# Tuning a minibinder against a polyhydroxyalkanoic acid system protein

The binder covers a mostly helical surface, a hydrophobic patch edged with charged side chains, on a polyhydroxyalkanoic acid system protein from an Acidobacteriota bacterium.

Target sequence: MRIAVPHNTTKTKAHQVVDRKAQQLLGQFGDKADDVEHDWRGDTLYFKGKARGMSVGGTLEVTDAAVVIDVKLPLLAKPFESRIRQTVERELESLFKTA

Starting minibinder, 94 residues: SSAALREVLKILRDFQRAYRRFREENPEVNAEDLIAALEIAFEFNKPDLLETYDFSEEELERMEELREKLIKALEGDEDLDFEEEEEEVEEEEQ

The predicted pose of the binder on its target:
């Protein structure tokens, strides 16, 4: 599952916005997910987590123009991918709506 | 608002349809595991719903009731009757 959203700002600012949101999500869902890890390698955020035994992971790349997220969904989540995709896209667009 | 519960029903109907199609295509998949995945997918969508629509406390309770009804139906290898549930929501709007 791959989504690209323009950030309409600088790469540095977009990186900070994404990092703040990632930390916010960890606080919101910390009791519902286990083994949550995230790590920046340059402008790419690597993330993973586990909910009820299902592992989810992926990358979020901050480019000069856009944020590109690539989520590896487990097999059991695939049937529900269209709704998951819609939510991720709306959340990313919301992060940069004022730009 | 009246649109809030209609969207909940649309999501749950889509999830039931996806659940049935996936099981038909993958008959060896554990149904309980797939039901758990459905619940997680709904919980992932719930914050977006709460930001998009204005739910009353009664509507929040009804949303959880509808979610539980679907889960109970699927656990019993049955389908929830969305035509009946949609009619009830429409009547509440009037």
């Amino acid at each position: 599952m791959r989504i690209a959203v323009p950030h309409n700002t600088t790469k540095t600012k977009a990186h900070q916005v994404v990092d703040r949101k990632a930390q916010q999500l960890l606080g919101q869902f910390g009791d519902k997910a286990d083994d949550v890890e995230h790590d920046w390698r340059g402008d790419t955020l690597y993330f993973k987590g586990k909910a009820r035994g299902m592992s989810v992971g992926g990358t979020l790349e901050v480019t000069d123009a856009a944020v590109v997220i690539d989520v590896k969904l487990p097999l059991l989540a695939k049937p529900f991918e269209s709704r998951i995709r819609q939510t991720v896209e709306r959340e990313l667009e919301s992060l940069f709506k004022t730009a | 608002s009246s649109a809030a519960l209609r969207e909940v029903l649309k999501i749950l109907r889509d999830f039931q349809r996806a659940y049935r199609r996936f099981r038909e295509e993958n008959p060896e998949v554990n149904a309980e595991d797939l039901i758990a995945a459905l619940e997680i997918a709904f919980e992932f969508n719930k914050p977006d719903l709460l930001e998009t629509y204005d739910f009353s406390e009664e509507e929040l309770e009804r949303m959880e009731e509808l979610r539980e009804k679907l889960i109970k139906a699927l656990e019993g290898d049955e389908d929830l009757d969305f035509e009946e549930e949609e009619e009830e929501v429409e009547e509440e709007e009037q």

The binder's first helix lays F15 against target F80 and R83, while E7 and D14 form salt bridges with that arginine. Its second helix runs from L34, on target L76 and F80, to D48 and E51, near target E91. All structures and binding changes here are computed, and none is confirmed by experiment.

Every mutation is in the binder. Each mutant is compared with the baseline, the best design so far.

## L34I and F44W

Predicted binding is much weaker. In the baseline, L34 rests on target L76 and F80, and F44 on target I84, T87 and V88. The mutant cannot be placed reliably, so its contacts are unknown. Altered branching or the larger ring may spoil the fit.

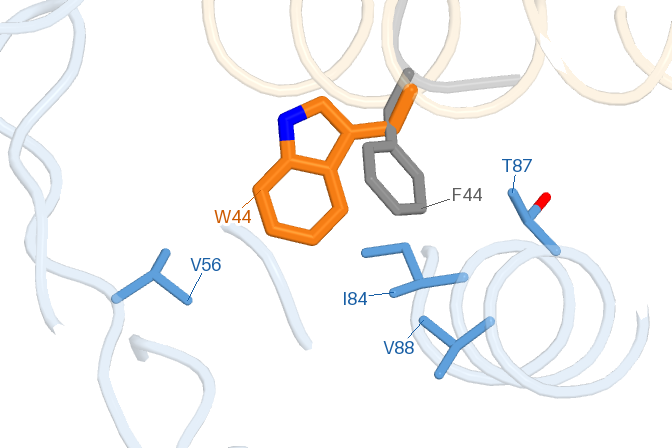
F44W beside target I84, T87 and V88, with the old side chain gray, the new one orange and target residues blue. These views use one predicted model apiece and draw its polar contacts as dashes; the discussion ignores those that don't recur across predictions.

## E39R and P47S

This mutant scores far below the baseline. E39 forms a salt bridge with target R52, while P47 only grazes target F29. Two facing arginines could repel, but the mutant's position is too uncertain to confirm that.

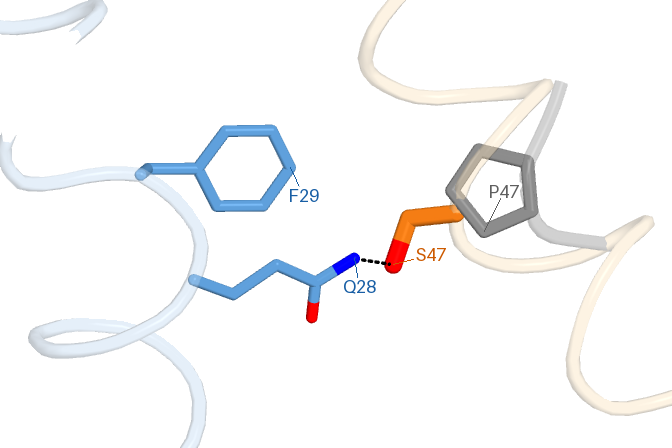
P47S near target Q28 and F29.

## I11Q, D33F and L38M

The modelled interaction gets much weaker. Originally, I11 leans on target R83, D33 skims target L76, and L38 meets target F80. No dependable arrangement emerges for the mutant, so contacts cannot explain the loss.

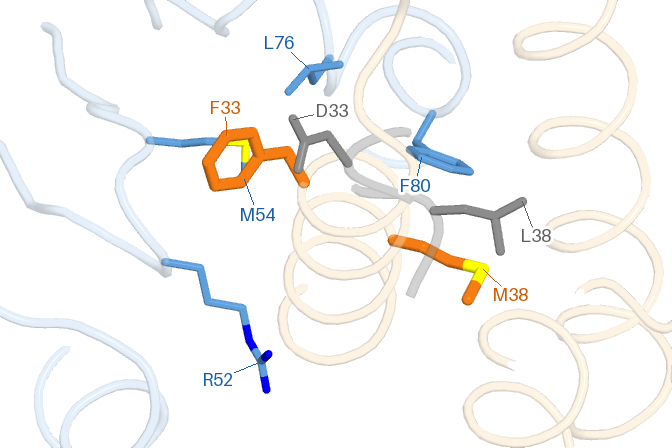
D33F and L38M with target R52, M54, L76 and F80.

## D33S, L38A and E43K

Predicted binding is sharply reduced, and the mutant has no trustworthy placement. E43K turns the salt bridge partner of target K32 into a like charge, a plausible cost. The changes near target L76 and F80 come with it, so the cause stays open.

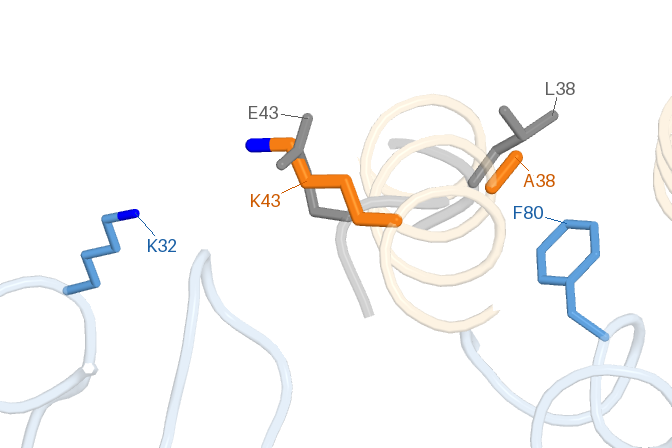
E43K and L38A with target K32 and F80.

## D14S, A37G and I40F

Predicted binding is weaker. S14 gives up the salt bridge to target R83, and G37 only brushes target M54 and L76, where alanine was seated. The larger F40 leaves target R52 and reaches V56, P74 and A77, but this wider reach apparently fails to offset the losses.

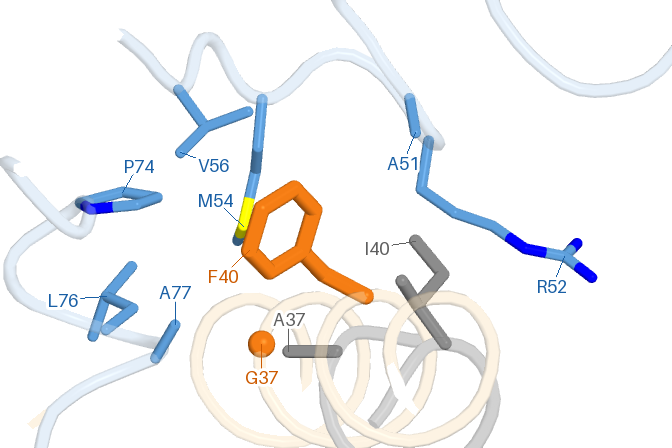
I40F and A37G among target A51, M54, L76 and A77.

## L34H and I40E

The pair scores far below the baseline. L34 normally covers target L76 and F80, and I40 lies against target A51, R52 and M54. The new contacts cannot be established, but burying polar groups on this largely nonpolar surface is probably costly.

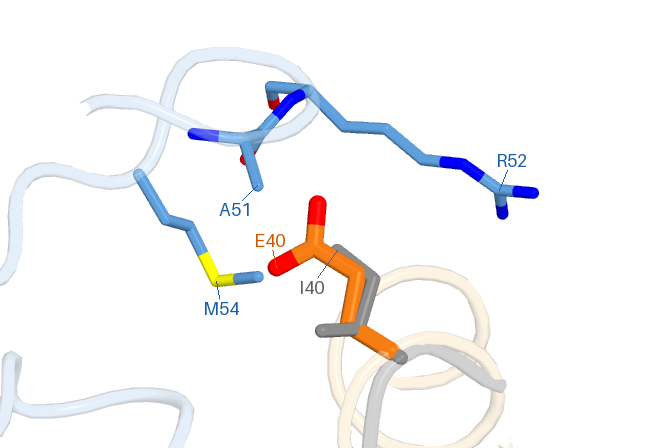
I40E, laid onto the baseline's pose, beside target A51, R52 and M54.

## F15M and D48E

The modelled interaction gets weaker. M15 still touches target F80 but loses phenylalanine's contact with target R83. E48 keeps the salt bridge to target R90 and adds a hydrogen bond to target T87. Since that looks favorable, the missing aromatic ring is the likelier cause.

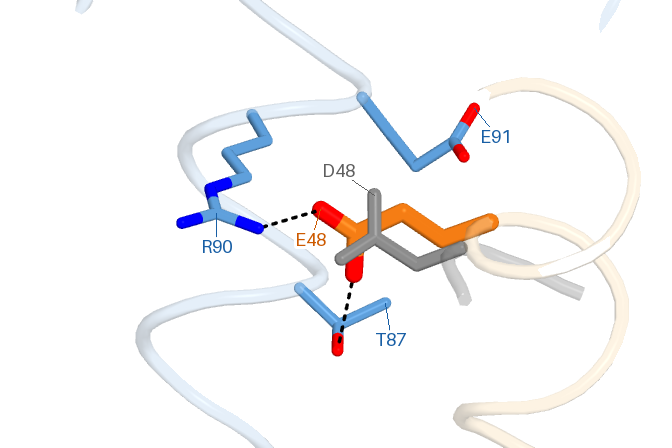
D48E near target T87, R90 and E91.

## I40V, D48S and E51R

Predicted binding is improved, and this mutant becomes the baseline. V40 keeps isoleucine's partners, target A51, R52 and M54. Where two binder acids crowded target E91, S48 now offers a hydrogen bond and R51 a salt bridge. Replacing repulsion with attraction probably outweighs both the lost bridge to target R90 and the approach of R51 to positively charged target K21.

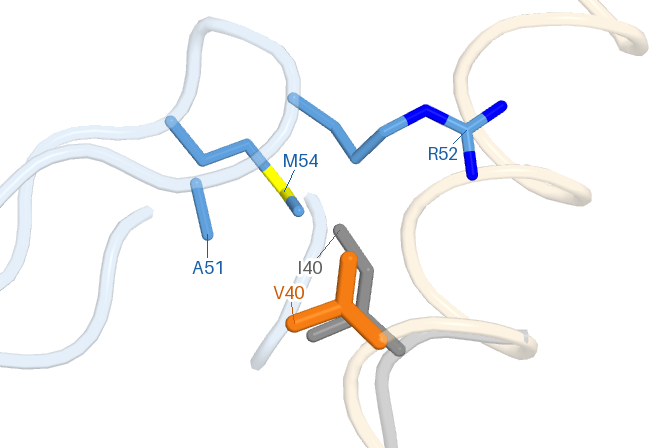
I40V against target A51, R52 and M54.

## A37V, P47M and S48G

Predicted binding is essentially unchanged, so the baseline stays. V37 adds contacts with target A77 and F80, and M47 with target L25 and E91. However, G48 loses the hydrogen bond to target E91, and binder V40 slips off target R52 and M54. Gains and losses may cancel.

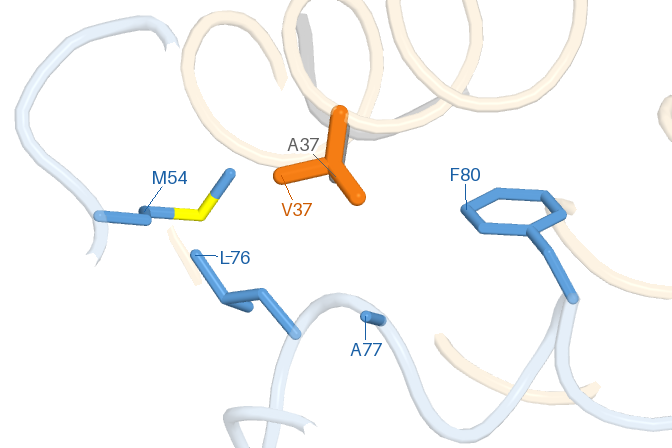
A37V with target M54, L76, A77 and F80.

## A18G and N45D

The modelled interaction gets stronger, and both mutations are kept. D45 retains asparagine's hydrogen bond to target T87 and adds salt bridges to target R83 and R90. An acid between two arginines plausibly explains the gain, even though binder D14 loses its bridge to target R83 and G18 surrenders most of alanine's contact with target P79 and F80.

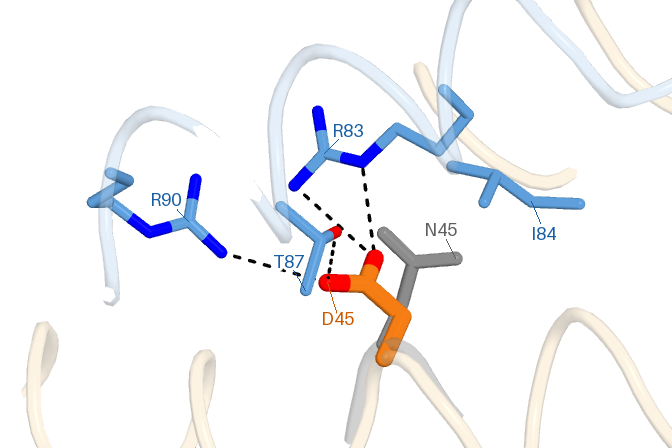
N45D among target R83, I84, T87 and R90.

## E28G, D45S and P47Y

This mutant scores above the baseline and replaces it. Y47 keeps proline's contacts with target Q28 and F29, extends to target L25 and E91, and hydrogen bonds to target K21. S45 drops aspartate's salt bridges, but binder D14 regains its own with target R83. Binder position 28, in a loop, makes no lasting contact either way. The broad tyrosine ring is the likeliest contributor, though it is not tested alone.

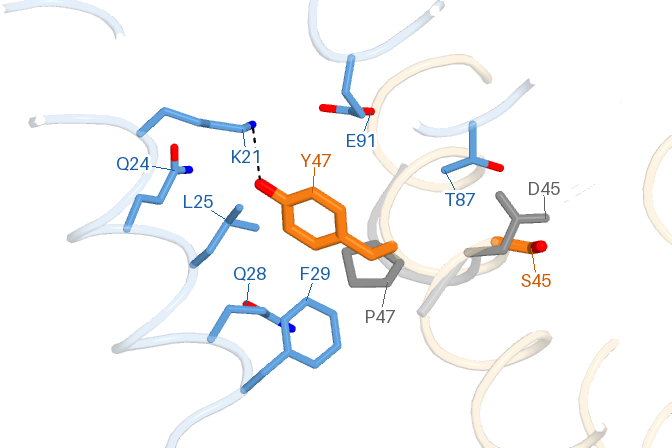
P47Y and D45S with target K21, L25, Q28, F29 and T87.

## F15W and S48Y

Predicted binding is much weaker. W15 meets the same target residues as phenylalanine, F80 and R83. Y48 abandons serine's hydrogen bond with target E91 for target T87 and R90, and binder A41 loses target I84. Extra bulk at either site may disturb how the helices sit.

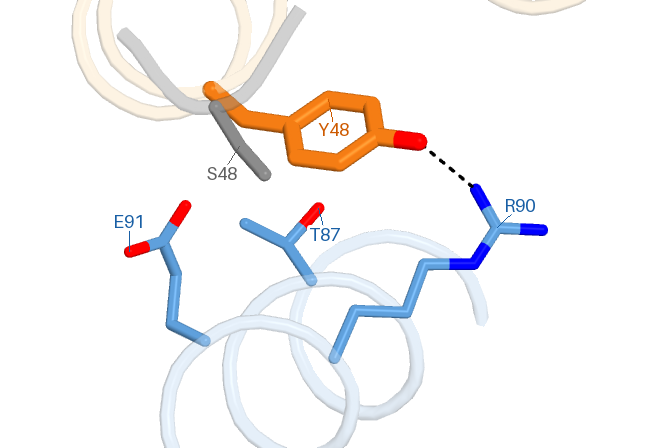
S48Y beside target T87, R90 and E91.

## I11L and L38A

The mutant scores about level with the baseline and is not kept. L11 still rests on target R83, and A38 still reaches target F80. A long side chain at binder position 38 seems dispensable here, which suggests that L38A was not the main problem when combined with D33S and E43K.

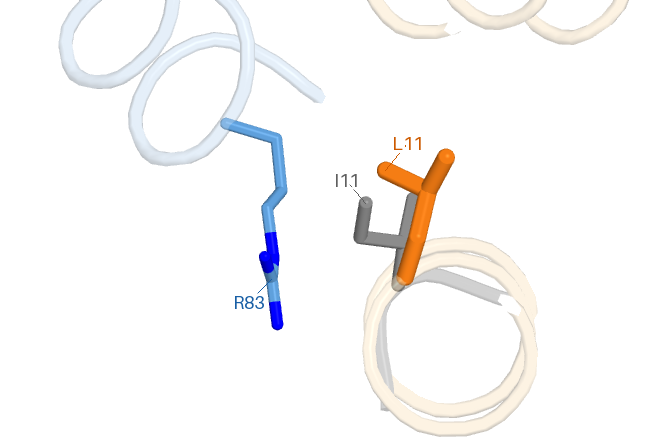
I11L against target R83.

## F22L, L34I and R51S

Predicted binding is greatly reduced. L22 exchanges target L75 for F80, I34 loses target F80 and scarcely reaches L76, and S51 loses the salt bridge to target E91. Both hydrophobic fit and charge pairing appear to suffer. Every mutant replacing L34 has fared badly, though always alongside other mutations.

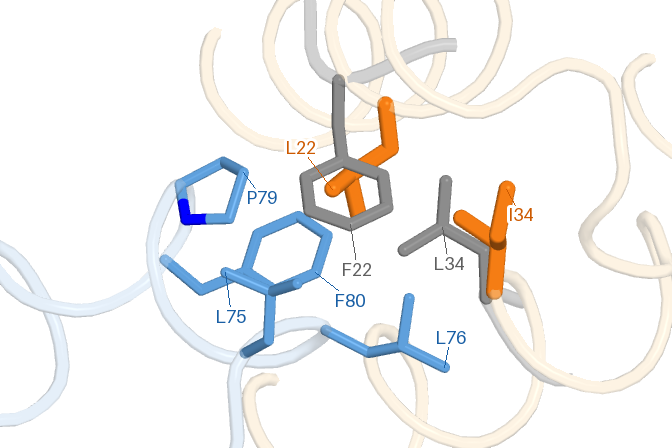
F22L and L34I with target L75, L76, P79 and F80.

## F22A, A37R and F44I

The modelled interaction gets far weaker. A22 keeps target P79 but loses L75 and L76, and I44 no longer reaches target V88. R37 touches more of the target than alanine does, adding A77 and F80, but brings a charge onto nonpolar surface. That charge and the two missing rings could each contribute.

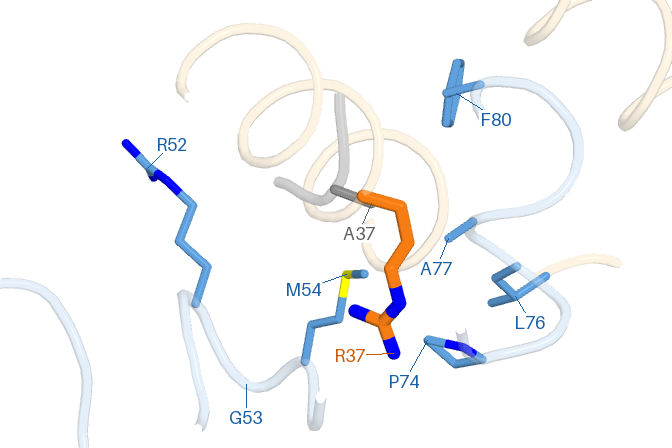
A37R among target M54, L76, A77 and F80.

## G18S, F22Y and S48N

This combination scores below the baseline. S18 gains a hydrogen bond to the backbone of target P79, but Y22 loses target L75, and N48 leaves target E91 for T87 and R90. Binder E7 also loses its salt bridge to target R83. The new bond seems too little compensation.

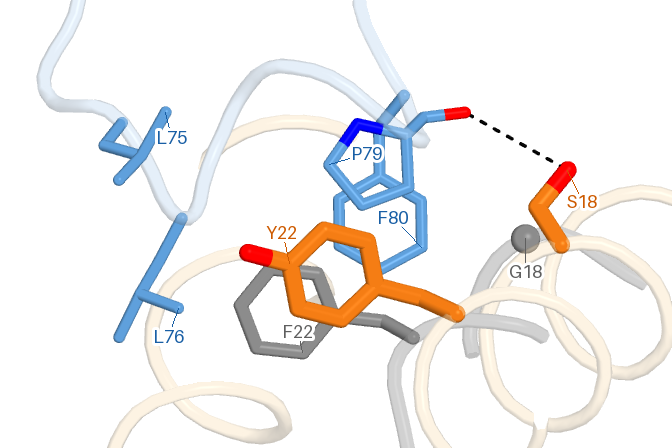
F22Y and G18S near target L75, L76, P79 and F80.

## I11E, F15W and A41V

Predicted binding is far weaker. Each mutated residue keeps its target partners: R83 for E11, F80 and R83 for W15, and F80 and I84 for V41. Those contacts do not explain the drop. Nearby, binder F44 loses target I84 and binder F22 loses target L76, perhaps because the larger side chains wedge the surfaces apart.

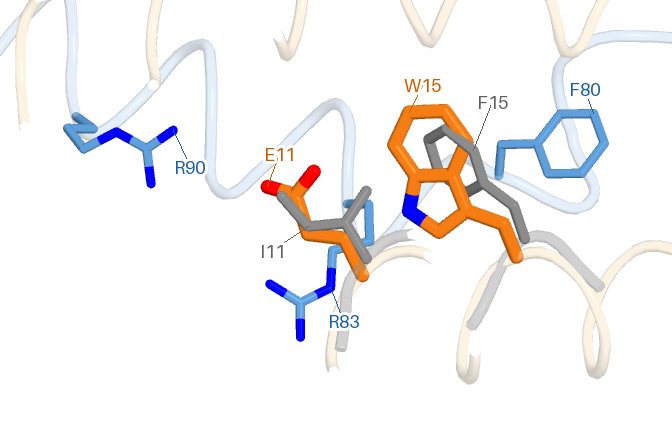
F15W and I11E with target F80, R83 and R90.

## F44Y and Y47H

Predicted binding is reduced. Y44 holds target T87 and V88 but loses I84. H47 hydrogen bonds to target Q28 instead of K21 and no longer touches target E91. A hydroxyl may be unwelcome in the hydrophobic site, or histidine may cover too little of the rim.

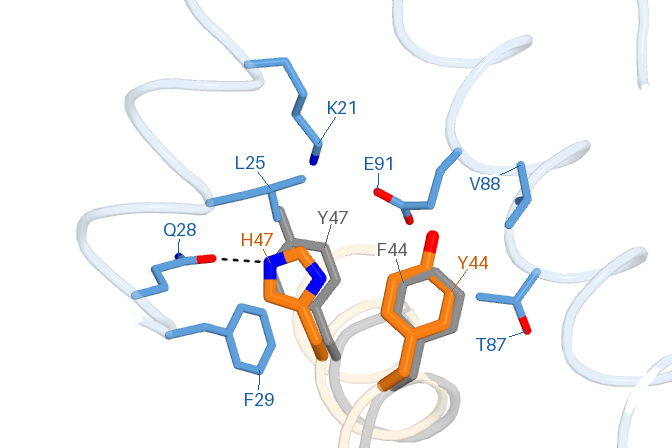
Y47H and F44Y with target K21, Q28, F29, T87 and V88.

## The resulting design

The best design carries A18G, E28G, I40V, N45S, P47Y, D48S and E51R. Its predicted binding is much stronger than the starting design's, and its interface is modelled with confidence.

Final sequence: SSAALREVLKILRDFQRGYRRFREENPGVNAEDLIAALEVAFEFSKYSLLRTYDFSEEELERMEELREKLIKALEGDEDLDFEEEEEEVEEEEQ

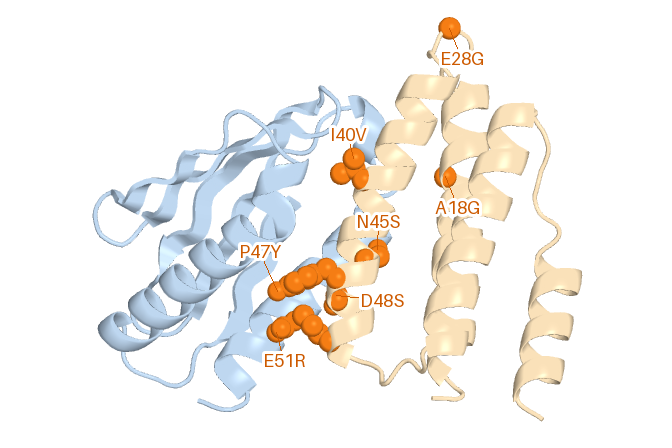
The whole complex, with the target pale blue, the binder pale orange and side chains that differ from the start as orange spheres.

## What this target wants from a binder

The predictions favor a closely fitted hydrophobic center. Binder F15, F22 and L34 cover the target's L75, L76, P79 and F80, binder V40 meets target A51 and M54, and binder F44 sits on target I84, T87 and V88. Compact nonpolar residues suit binder positions 37 and 41, while position 38 accepts leucine or alanine.

At the rim, they favor tyrosine at binder position 47, spanning target K21, L25 and F29, and serine and arginine at 48 and 51, facing target E91. Binder acids at 7, 14, 39 and 43 complement target R83, R52 and K32.

Because the mutations come in groups, rules for single positions remain inferences. Still, the predictions argue against replacing L34 or the phenylalanines at 15, 22 and 44, even with larger rings. They also disfavor putting charges on the hydrophobic patch or reversing the binder's acids opposite target R52 and K32.